Client: The target is 4-diphosphocytidyl-2-C-methyl-D-erythritol kinase from Pseudomonas putida, and the design is a 63-residue minibinder.

Target sequence: MQKLTLPAPAKLNLWLHIIGRRADGYHELETVFQFLDHGDELSFALRDDGVIRLHTEIEAVPHDSNLIVRAARMLQAQSGTTLGADIWLTKVLPMGGGIGGGSSDAATTLLALAHLWQLDWDEDRLAALGLSLGADVPVFVRGHAAFAQGVGEQLTPVDPIEPWYVVLVPQVSVSTVEIFSHPQLTRDSLPLKMRPVPEGNSRNDCQPVVEQNYPEVRNALNSLGKFTEARLTGTGSCVFGAFPSKAEADKVLALLSATQTGFVAKGSNVSMLHRKLQSLVKKSSA

Starting binder: MKTPKELLAEFEKEKKKYEKAREAMEKIAEKYLKKHGIEFTPELREYFRKTFDEGNYGFQYLV

Predicted complex (target, then binder):
């Protein structure tokens, strides 16, 4: 049995500004996504009977509710294919954490199955379909670091500096709903008008509320902050900091490893998923 | 201390805000899907609503 194996990378929000609250109650946000060279791994094998089966069990996530299965079934239904897939997941990224693990898995599934089922679906259609699975699925489908506005359809490619990151993973789940409902959340940051990735922009508007209410996140920010400017990604719980070299990032993680869980990864403006997909298309057409 | 009637009124008000937000997001999603040749079928709307109800919009945009 030949399997197609593809990565599902993590992402960071390099900064996040809340610029207002819509009349319907949802927050207007501006952020920059950058990918990491660290992530989950998915393997796919073709089935000719139309069955979608994820063989890897995820604690507390039923098979039919898993975003991977939902992505596969949604693409199957919308494309009209009679083909199915066997799917295996090697989970590397934490459940939740502000680094996009589930949305990345979903995006990789869409791209993988479009390839395996030989669908005439371009990246734009796959990204649009992915919006039904989550607001950040489209950026993973497009695979380029981006300035993001709106719901997920307003993505402008950007090319921030690609440093080495230490990412710390506090052992706490942060409720996104609780943070965005918090009365002390900043909601009036000025929109970025000229440069989606301005030099020196490091603020995440969620961070003060998360720090105040989640000691594990505050401790991780303080610990990493001794070595570099530490920041929250998304609403947490993960925090990150940039270093000029892998050697420096590795040393810092090692110094923190007695009290903190984390990993070192390189920032990448083109996702490792898209680099792998490019390689497959090039080989196939040769 | 709020009475049961006051608590129900607050619940209904928050429920209406939630439903309005979900409808607004559905319109954005539908417009984007149609732009790319994808019909917003009842099945696809159900996937969207499940994703929205799980907190994967607005908040998940950034996580």

Where does it sit?

Consultant: Its two helices and loops lie across the target's helices around Arg70 and Ala128, reaching Tyr26, Val151 and Phe180. All structures and binding effects here are computed, not measured.

Client: The first variant has Y32E and F59H. Binder Tyr32, in helix 1, touches target Ala128, Leu131 and Glu153 and hydrogen-bonds to Arg142; Phe59, in the tail loop, meets target Phe180.

Consultant: Predicted affinity increases, making this the incumbent. Glu32 keeps the packing without the hydrogen bond, and His59 shifts to target Thr176. These contacts don't explain the gain, and neither substitution can be credited alone.

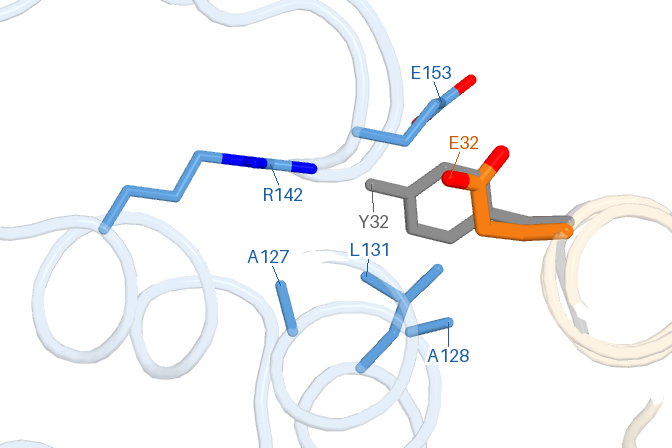
Y32E near target Leu131, Arg142 and Glu153, with the old side chain gray, the new one orange and target residues blue. Here and below, any dashes link polar atoms that lie close in one sampled model; a bond that most other predictions lack is treated as absent in the text.

Client: What about E43I and F52Y? In helix 2, Glu43 grazes target Ala77 and Phe52 rests against target Tyr26.

Consultant: The pair is predicted to be harmless but no better, so the incumbent stays. Neither new residue holds a lasting contact, though binder Thr41 gains a hydrogen bond to target Gln78.

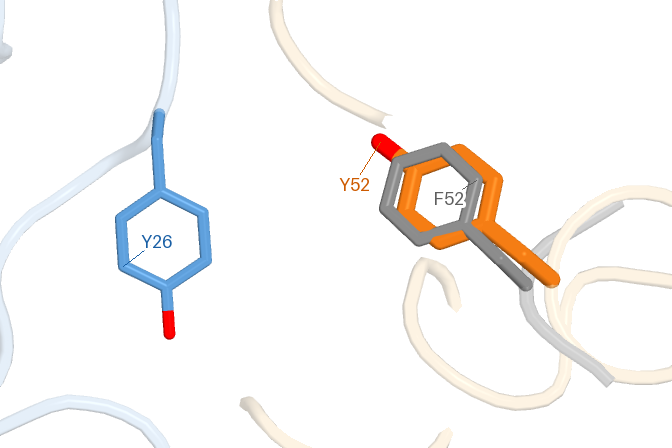
F52Y beside target Tyr26.

Client: And Y47A with K50E? Also in helix 2, Tyr47 lies against target Arg70 and Met74, and Lys50 against Ser65 and Arg70.

Consultant: Predicted affinity decreases. Glu50 forms a salt bridge with target Arg70, but Ala47 only brushes Met74, and binder Phe52 leaves target Tyr26. The new charge pair may not repay the lost packing.

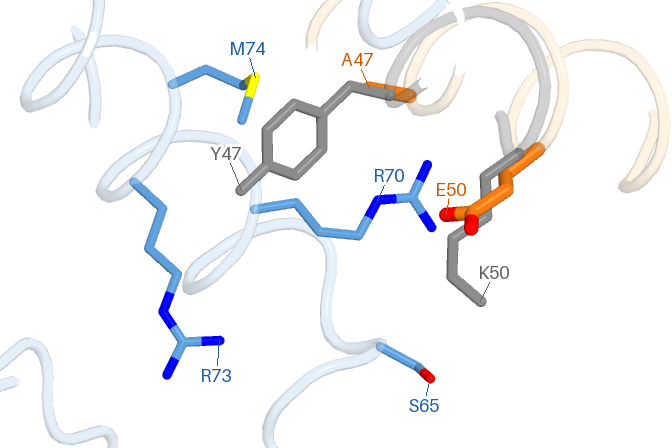
Y47A and K50E with target Ser65, Arg70, Arg73 and Met74.

Client: How do A21F and L44K fare? Ala21, in helix 1, touches target Tyr26; Leu44, in helix 2, contacts target Met74 and Leu129.

Consultant: They are predicted to be very harmful, and the binder has no reliable placement. Lysine would bring charge into a greasy patch and phenylalanine could crowd Tyr26; either might be responsible.

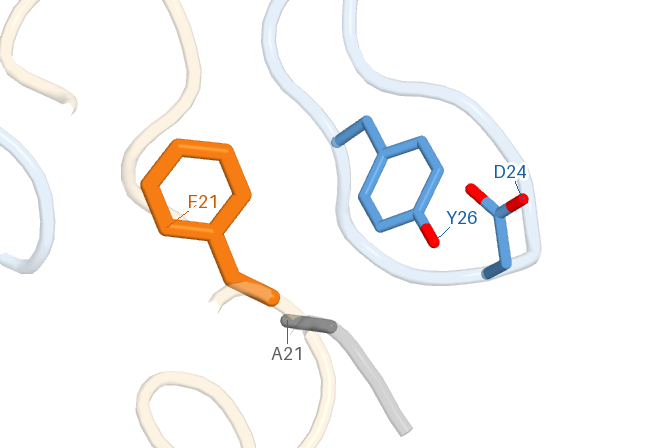
A21F near target Asp24 and Tyr26.

Client: Suppose the only substitution is L44Y, replacing that same leucine against target Met74 and Leu129.

Consultant: Predicted affinity decreases sharply, again without a dependable binding position. This time position 44 alone is responsible. The patch probably suits a compact aliphatic side chain better than a long ring with a polar tip.

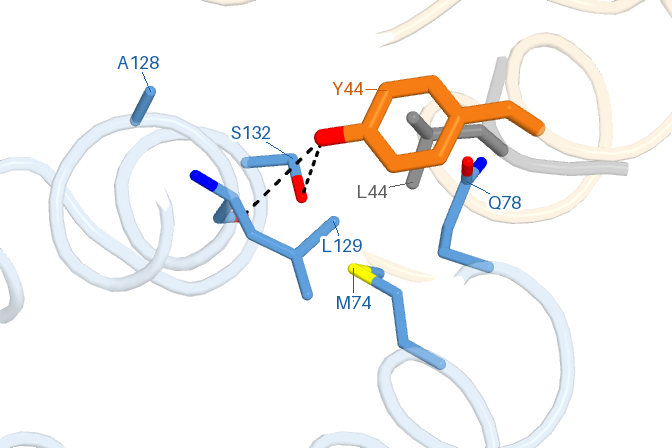
L44Y among target Met74, Gln78, Leu129 and Ser132.

Client: What does T51S do? Thr51, in helix 2, hydrogen-bonds to target Arg70 and touches Leu133.

Consultant: It is predicted to be helpful and joins the incumbent. Ser51 keeps those contacts and adds a hydrogen bond to the Leu133 backbone, while binder Asn56 pairs backbones with target Ala135. Dropping the methyl group plausibly lets the hydroxyl settle closer.

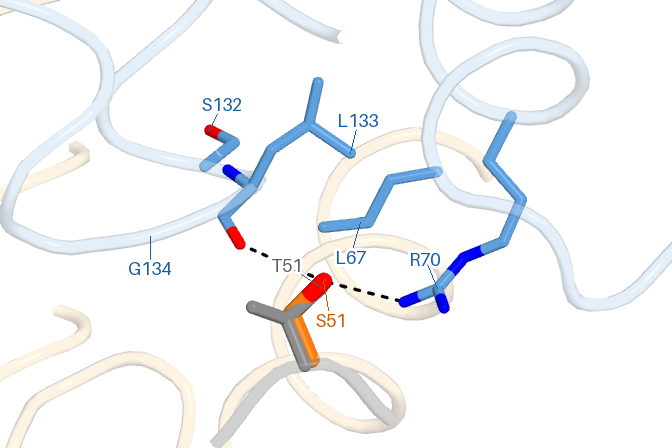
T51S with target Arg70, Ser132, Leu133 and Gly134.

Client: Next come A29V, H36N and Q60R. In helix 1, Ala29 skims target Leu131, while His36 lies against Asp124, Arg125 and Ala128, its backbone hydrogen-bonded to Arg125. Gln60, in the tail, just reaches target Val177 and Phe180.

Consultant: Predicted affinity increases, and all three carry forward. Val29 packs against target Leu131 and Ser132, and Asn36 preserves the histidine's contacts. Arg60 lies against target Tyr26 and hydrogen-bonds through its backbone to His27. Fuller packing and an anchored tail could both contribute, though some other helix 1 contacts disappear.

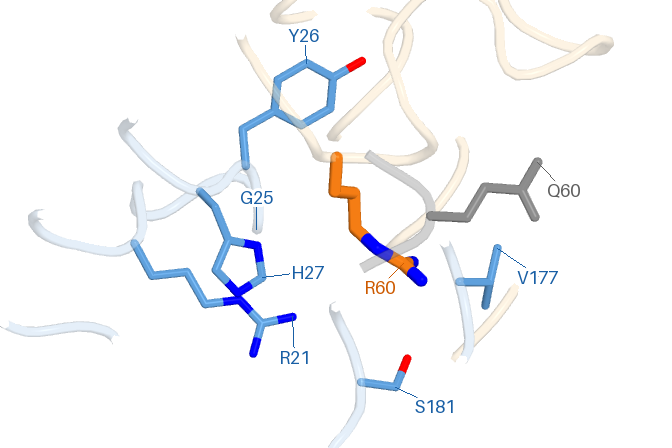
Q60R near target Tyr26, His27 and Val177, with the old binder overlaid on the new pose.

Client: What of M25V and E39Y? Met25, in helix 1, touches target Tyr26 and Val151; Glu39, between the helices, hardly reaches target Gln78.

Consultant: Predicted affinity is essentially unchanged, and the incumbent stands. Val25 keeps both partners, suggesting that a shorter hydrophobic residue suffices. Tyr39 hydrogen-bonds to Gln78 through its backbone, with no evident benefit.

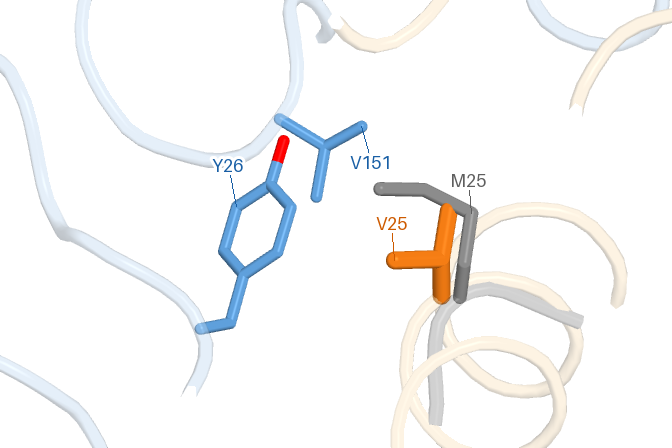
M25V with target Tyr26 and Val151.

Client: Consider E32F, N36K and L62I. Glu32 contacts target Ala128, Leu131 and Glu153; Asn36 meets Asp124, Arg125 and Ala128; and Leu62, in the tail, grazes His27.

Consultant: The combination is predicted to be strongly harmful. Yet Phe32 and Lys36 keep their partners, and Lys36 even adds a salt bridge to target Asp124. Ile62 loses its faint contact, and binder Lys20 leaves target Asp24, but these changes hardly explain such a drop.

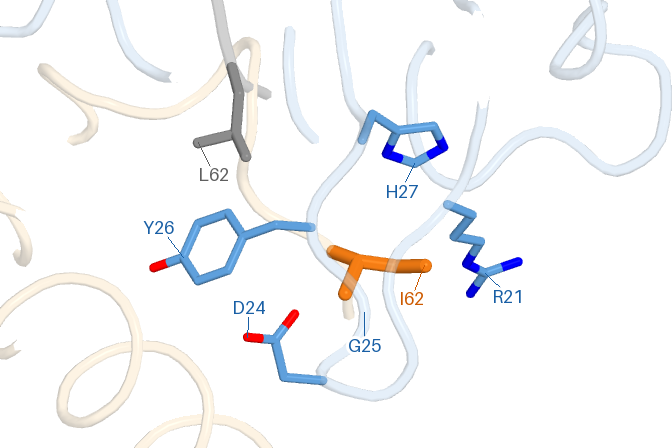
L62I near target Gly25, Tyr26 and His27, with the old binder overlaid on the new pose.

Client: How about Y47S, N56Y and Y57F? Tyr47 covers target Arg70 and Met74. In the tail, Asn56 hydrogen-bonds to the target backbone at Leu133 and Ala135. Tyr57 does so at Leu131, Ser132 and Gly134, and packs along that stretch.

Consultant: Together they are predicted to be harmless, without displacing the incumbent. Ser47 still touches Met74 and bonds to Arg70 through its backbone. Tyr56 keeps the Ala135 bond and reaches target Leu67 and Gly102. Phe57 loses the hydroxyl's bonds but contacts Leu131 through Ala135, plus Val151. Wider packing may offset the missing hydrogen bonds.

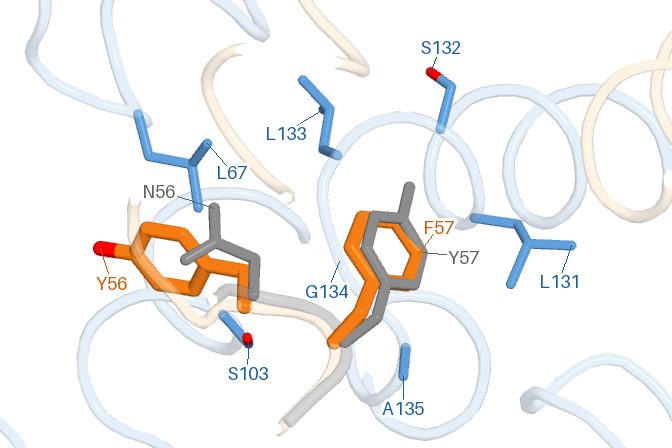
N56Y and Y57F with target Leu67 and Leu131 through Ala135.

Client: What about F52I alone? In the incumbent, Phe52 has no persistent target contact.

Consultant: Predicted affinity decreases. Ile52 has no such contact either, and the small shifts elsewhere offer no clear explanation. Perhaps the ring supports the binder's own shape, or branched isoleucine suits this helix less well.

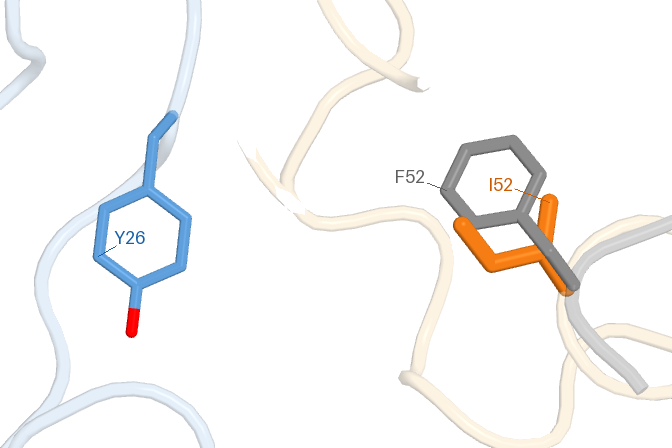
F52I near target Tyr26.

Client: Now take A21Q, E32H and L62Q. Ala21 brushes target Asp24, Glu32 meets Ala128, Leu131 and Glu153, and Leu62 skims His27.

Consultant: Predicted affinity holds about level, so none is adopted. Gln21 hydrogen-bonds to the Asp24 backbone, His32 retains Leu131 and Glu153, and Gln62 makes only glancing contacts. Position 32 apparently needs no negative charge, at least in this combination.

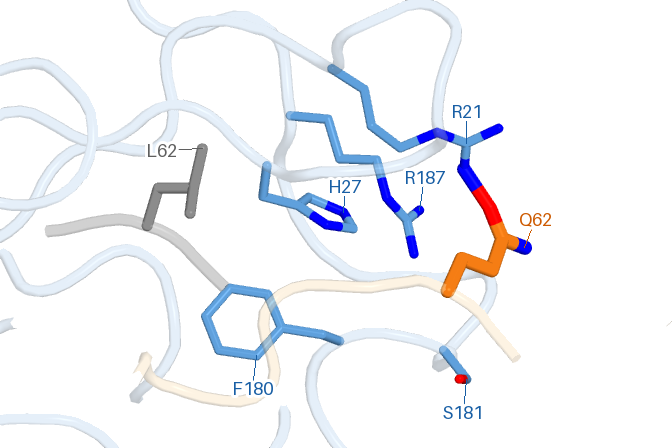
L62Q near target His27, Phe180 and Ser181, with the old binder overlaid on the new pose.

Client: And N36Q with I38A? Asn36 sits against target Asp124, Arg125 and Ala128. Ile38, in the connecting loop, contacts target Trp121, Arg125 and Leu129.

Consultant: This is predicted to be severely harmful, leaving no trustworthy placement. Alanine would strip away much of the hydrophobic contact with Trp121 and Leu129. That seems the likelier cause, although the glutamine cannot be cleared.

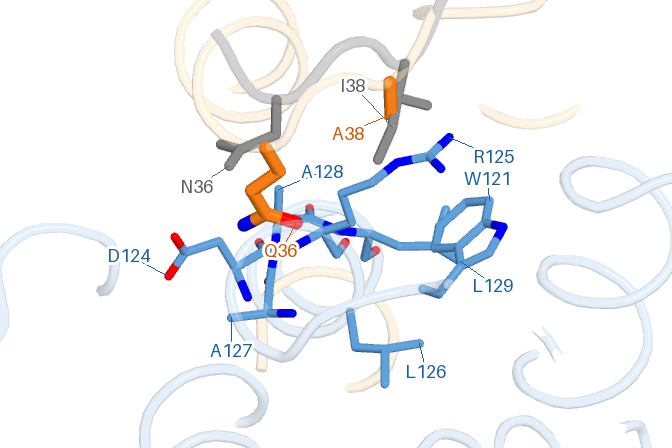
N36Q and I38A near target Trp121, Arg125 and Leu129, with the variant overlaid on the earlier design's pose.

Client: What happens with E54S, Y57V and V63T? Glu54, in helix 2, forms a salt bridge with target Arg70. Tyr57 packs and hydrogen-bonds along the target's Leu131 to Ala135 stretch, and terminal Val63 has no regular partner.

Consultant: Predicted affinity decreases greatly. Ser54 scarcely reaches Arg70, Val57 retains only Gly134, and Thr63 grazes target Arg21. Losing the salt bridge and the ring together probably accounts for it, in unknown shares.

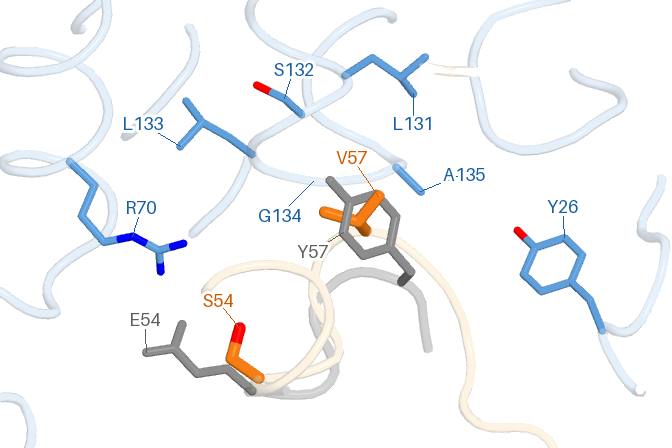
E54S and Y57V with target Arg70 and Leu131 through Ala135.

Client: What about L44D, F52Y and R60K? Leu44 contacts target Met74 and Leu129, Phe52 lacks a stable partner, and Arg60 holds target Tyr26 and His27.

Consultant: The set is predicted to be harmful. Asp44 keeps Met74 and hydrogen-bonds to target Gln78, but loses Leu129. Tyr52 bonds to Tyr26, while Lys60 moves to target Leu29, Gly150 and Val151. Since F52Y appears in an earlier harmless variant, the charge at 44 and the lost His27 anchor are likelier causes.

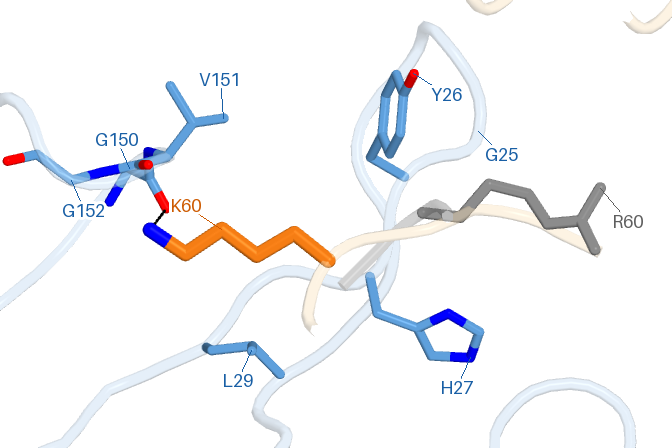
R60K with target Tyr26, His27, Leu29, Gly150 and Val151.

Client: How do M25I and H59V compare? Met25 touches target Tyr26 and Val151, and His59 now rests against target Val177.

Consultant: Predicted affinity stays about the same, as does the incumbent. Ile25 keeps both partners and Val59 shifts to target Phe180, suggesting that both positions have some latitude.

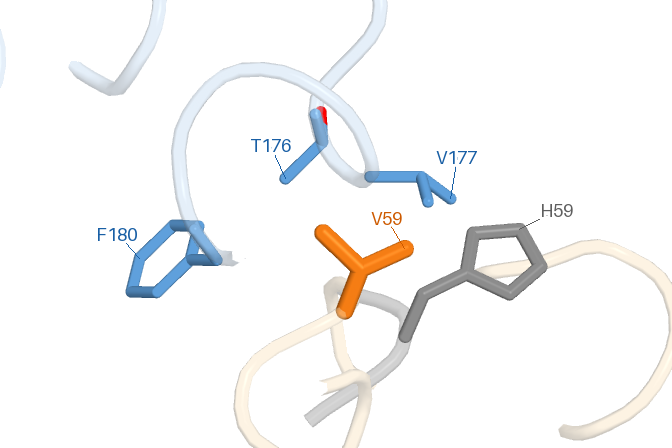
H59V with target Thr176, Val177 and Phe180.

Client: And N36Y by itself? Asn36 contacts target Asp124, Arg125 and Ala128, with its backbone hydrogen-bonded to Arg125.

Consultant: It is predicted to be harmless, with no gain. Tyr36 preserves all those contacts. The hydrogen bond comes from the main chain, which may explain why histidine, asparagine and tyrosine all fit.

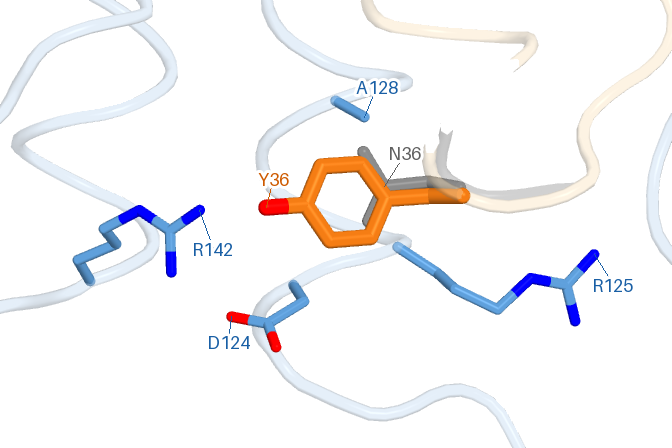
N36Y with target Asp124, Arg125, Ala128 and Arg142.

Client: Which design is best overall?

Consultant: The incumbent carrying A29V, Y32E, H36N, T51S, F59H and Q60R. Its predicted affinity is far above the start's, and its interface is modelled with confidence.

Final binder: MKTPKELLAEFEKEKKKYEKAREAMEKIVEKELKKNGIEFTPELREYFRKSFDEGNYGHRYLV

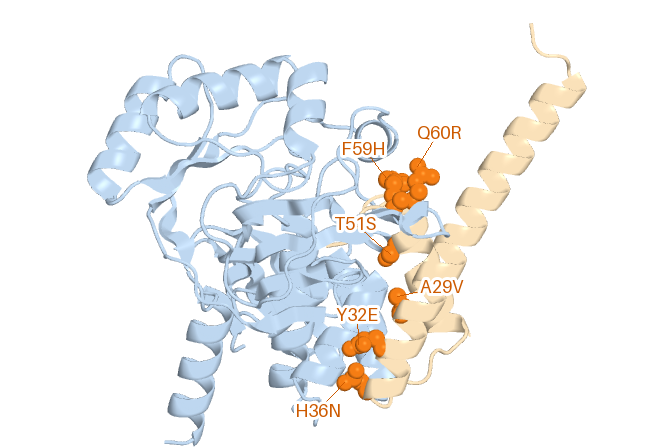
The final complex, target pale blue and binder pale orange, with side chains that differ from the start as orange spheres.

Client: So what does this target want from a binder?

Consultant: The predictions favor aliphatic side chains on its hydrophobic patches: binder Leu44 against target Met74 and Leu129, and probably Ile38 against Trp121 and Val29 against Leu131. Around target Arg70 they favor a small hydroxyl residue at binder position 51 and probably an acid at 54. In the binder's tail, they favor an aromatic ring at 57 along target Leu131 to Ala135, and Arg60 with its backbone bonded to target His27. Apart from Leu44 and Ser51, these preferences come from combined substitutions.

Binder position 25 accepts several hydrophobic residues, and 59 looks flexible. The predictions disfavor tyrosine and probably charge at 44, isoleucine at 52, and variants that shrink 38 or 57. An added salt bridge is no guarantee of predicted gain when other positions change with it.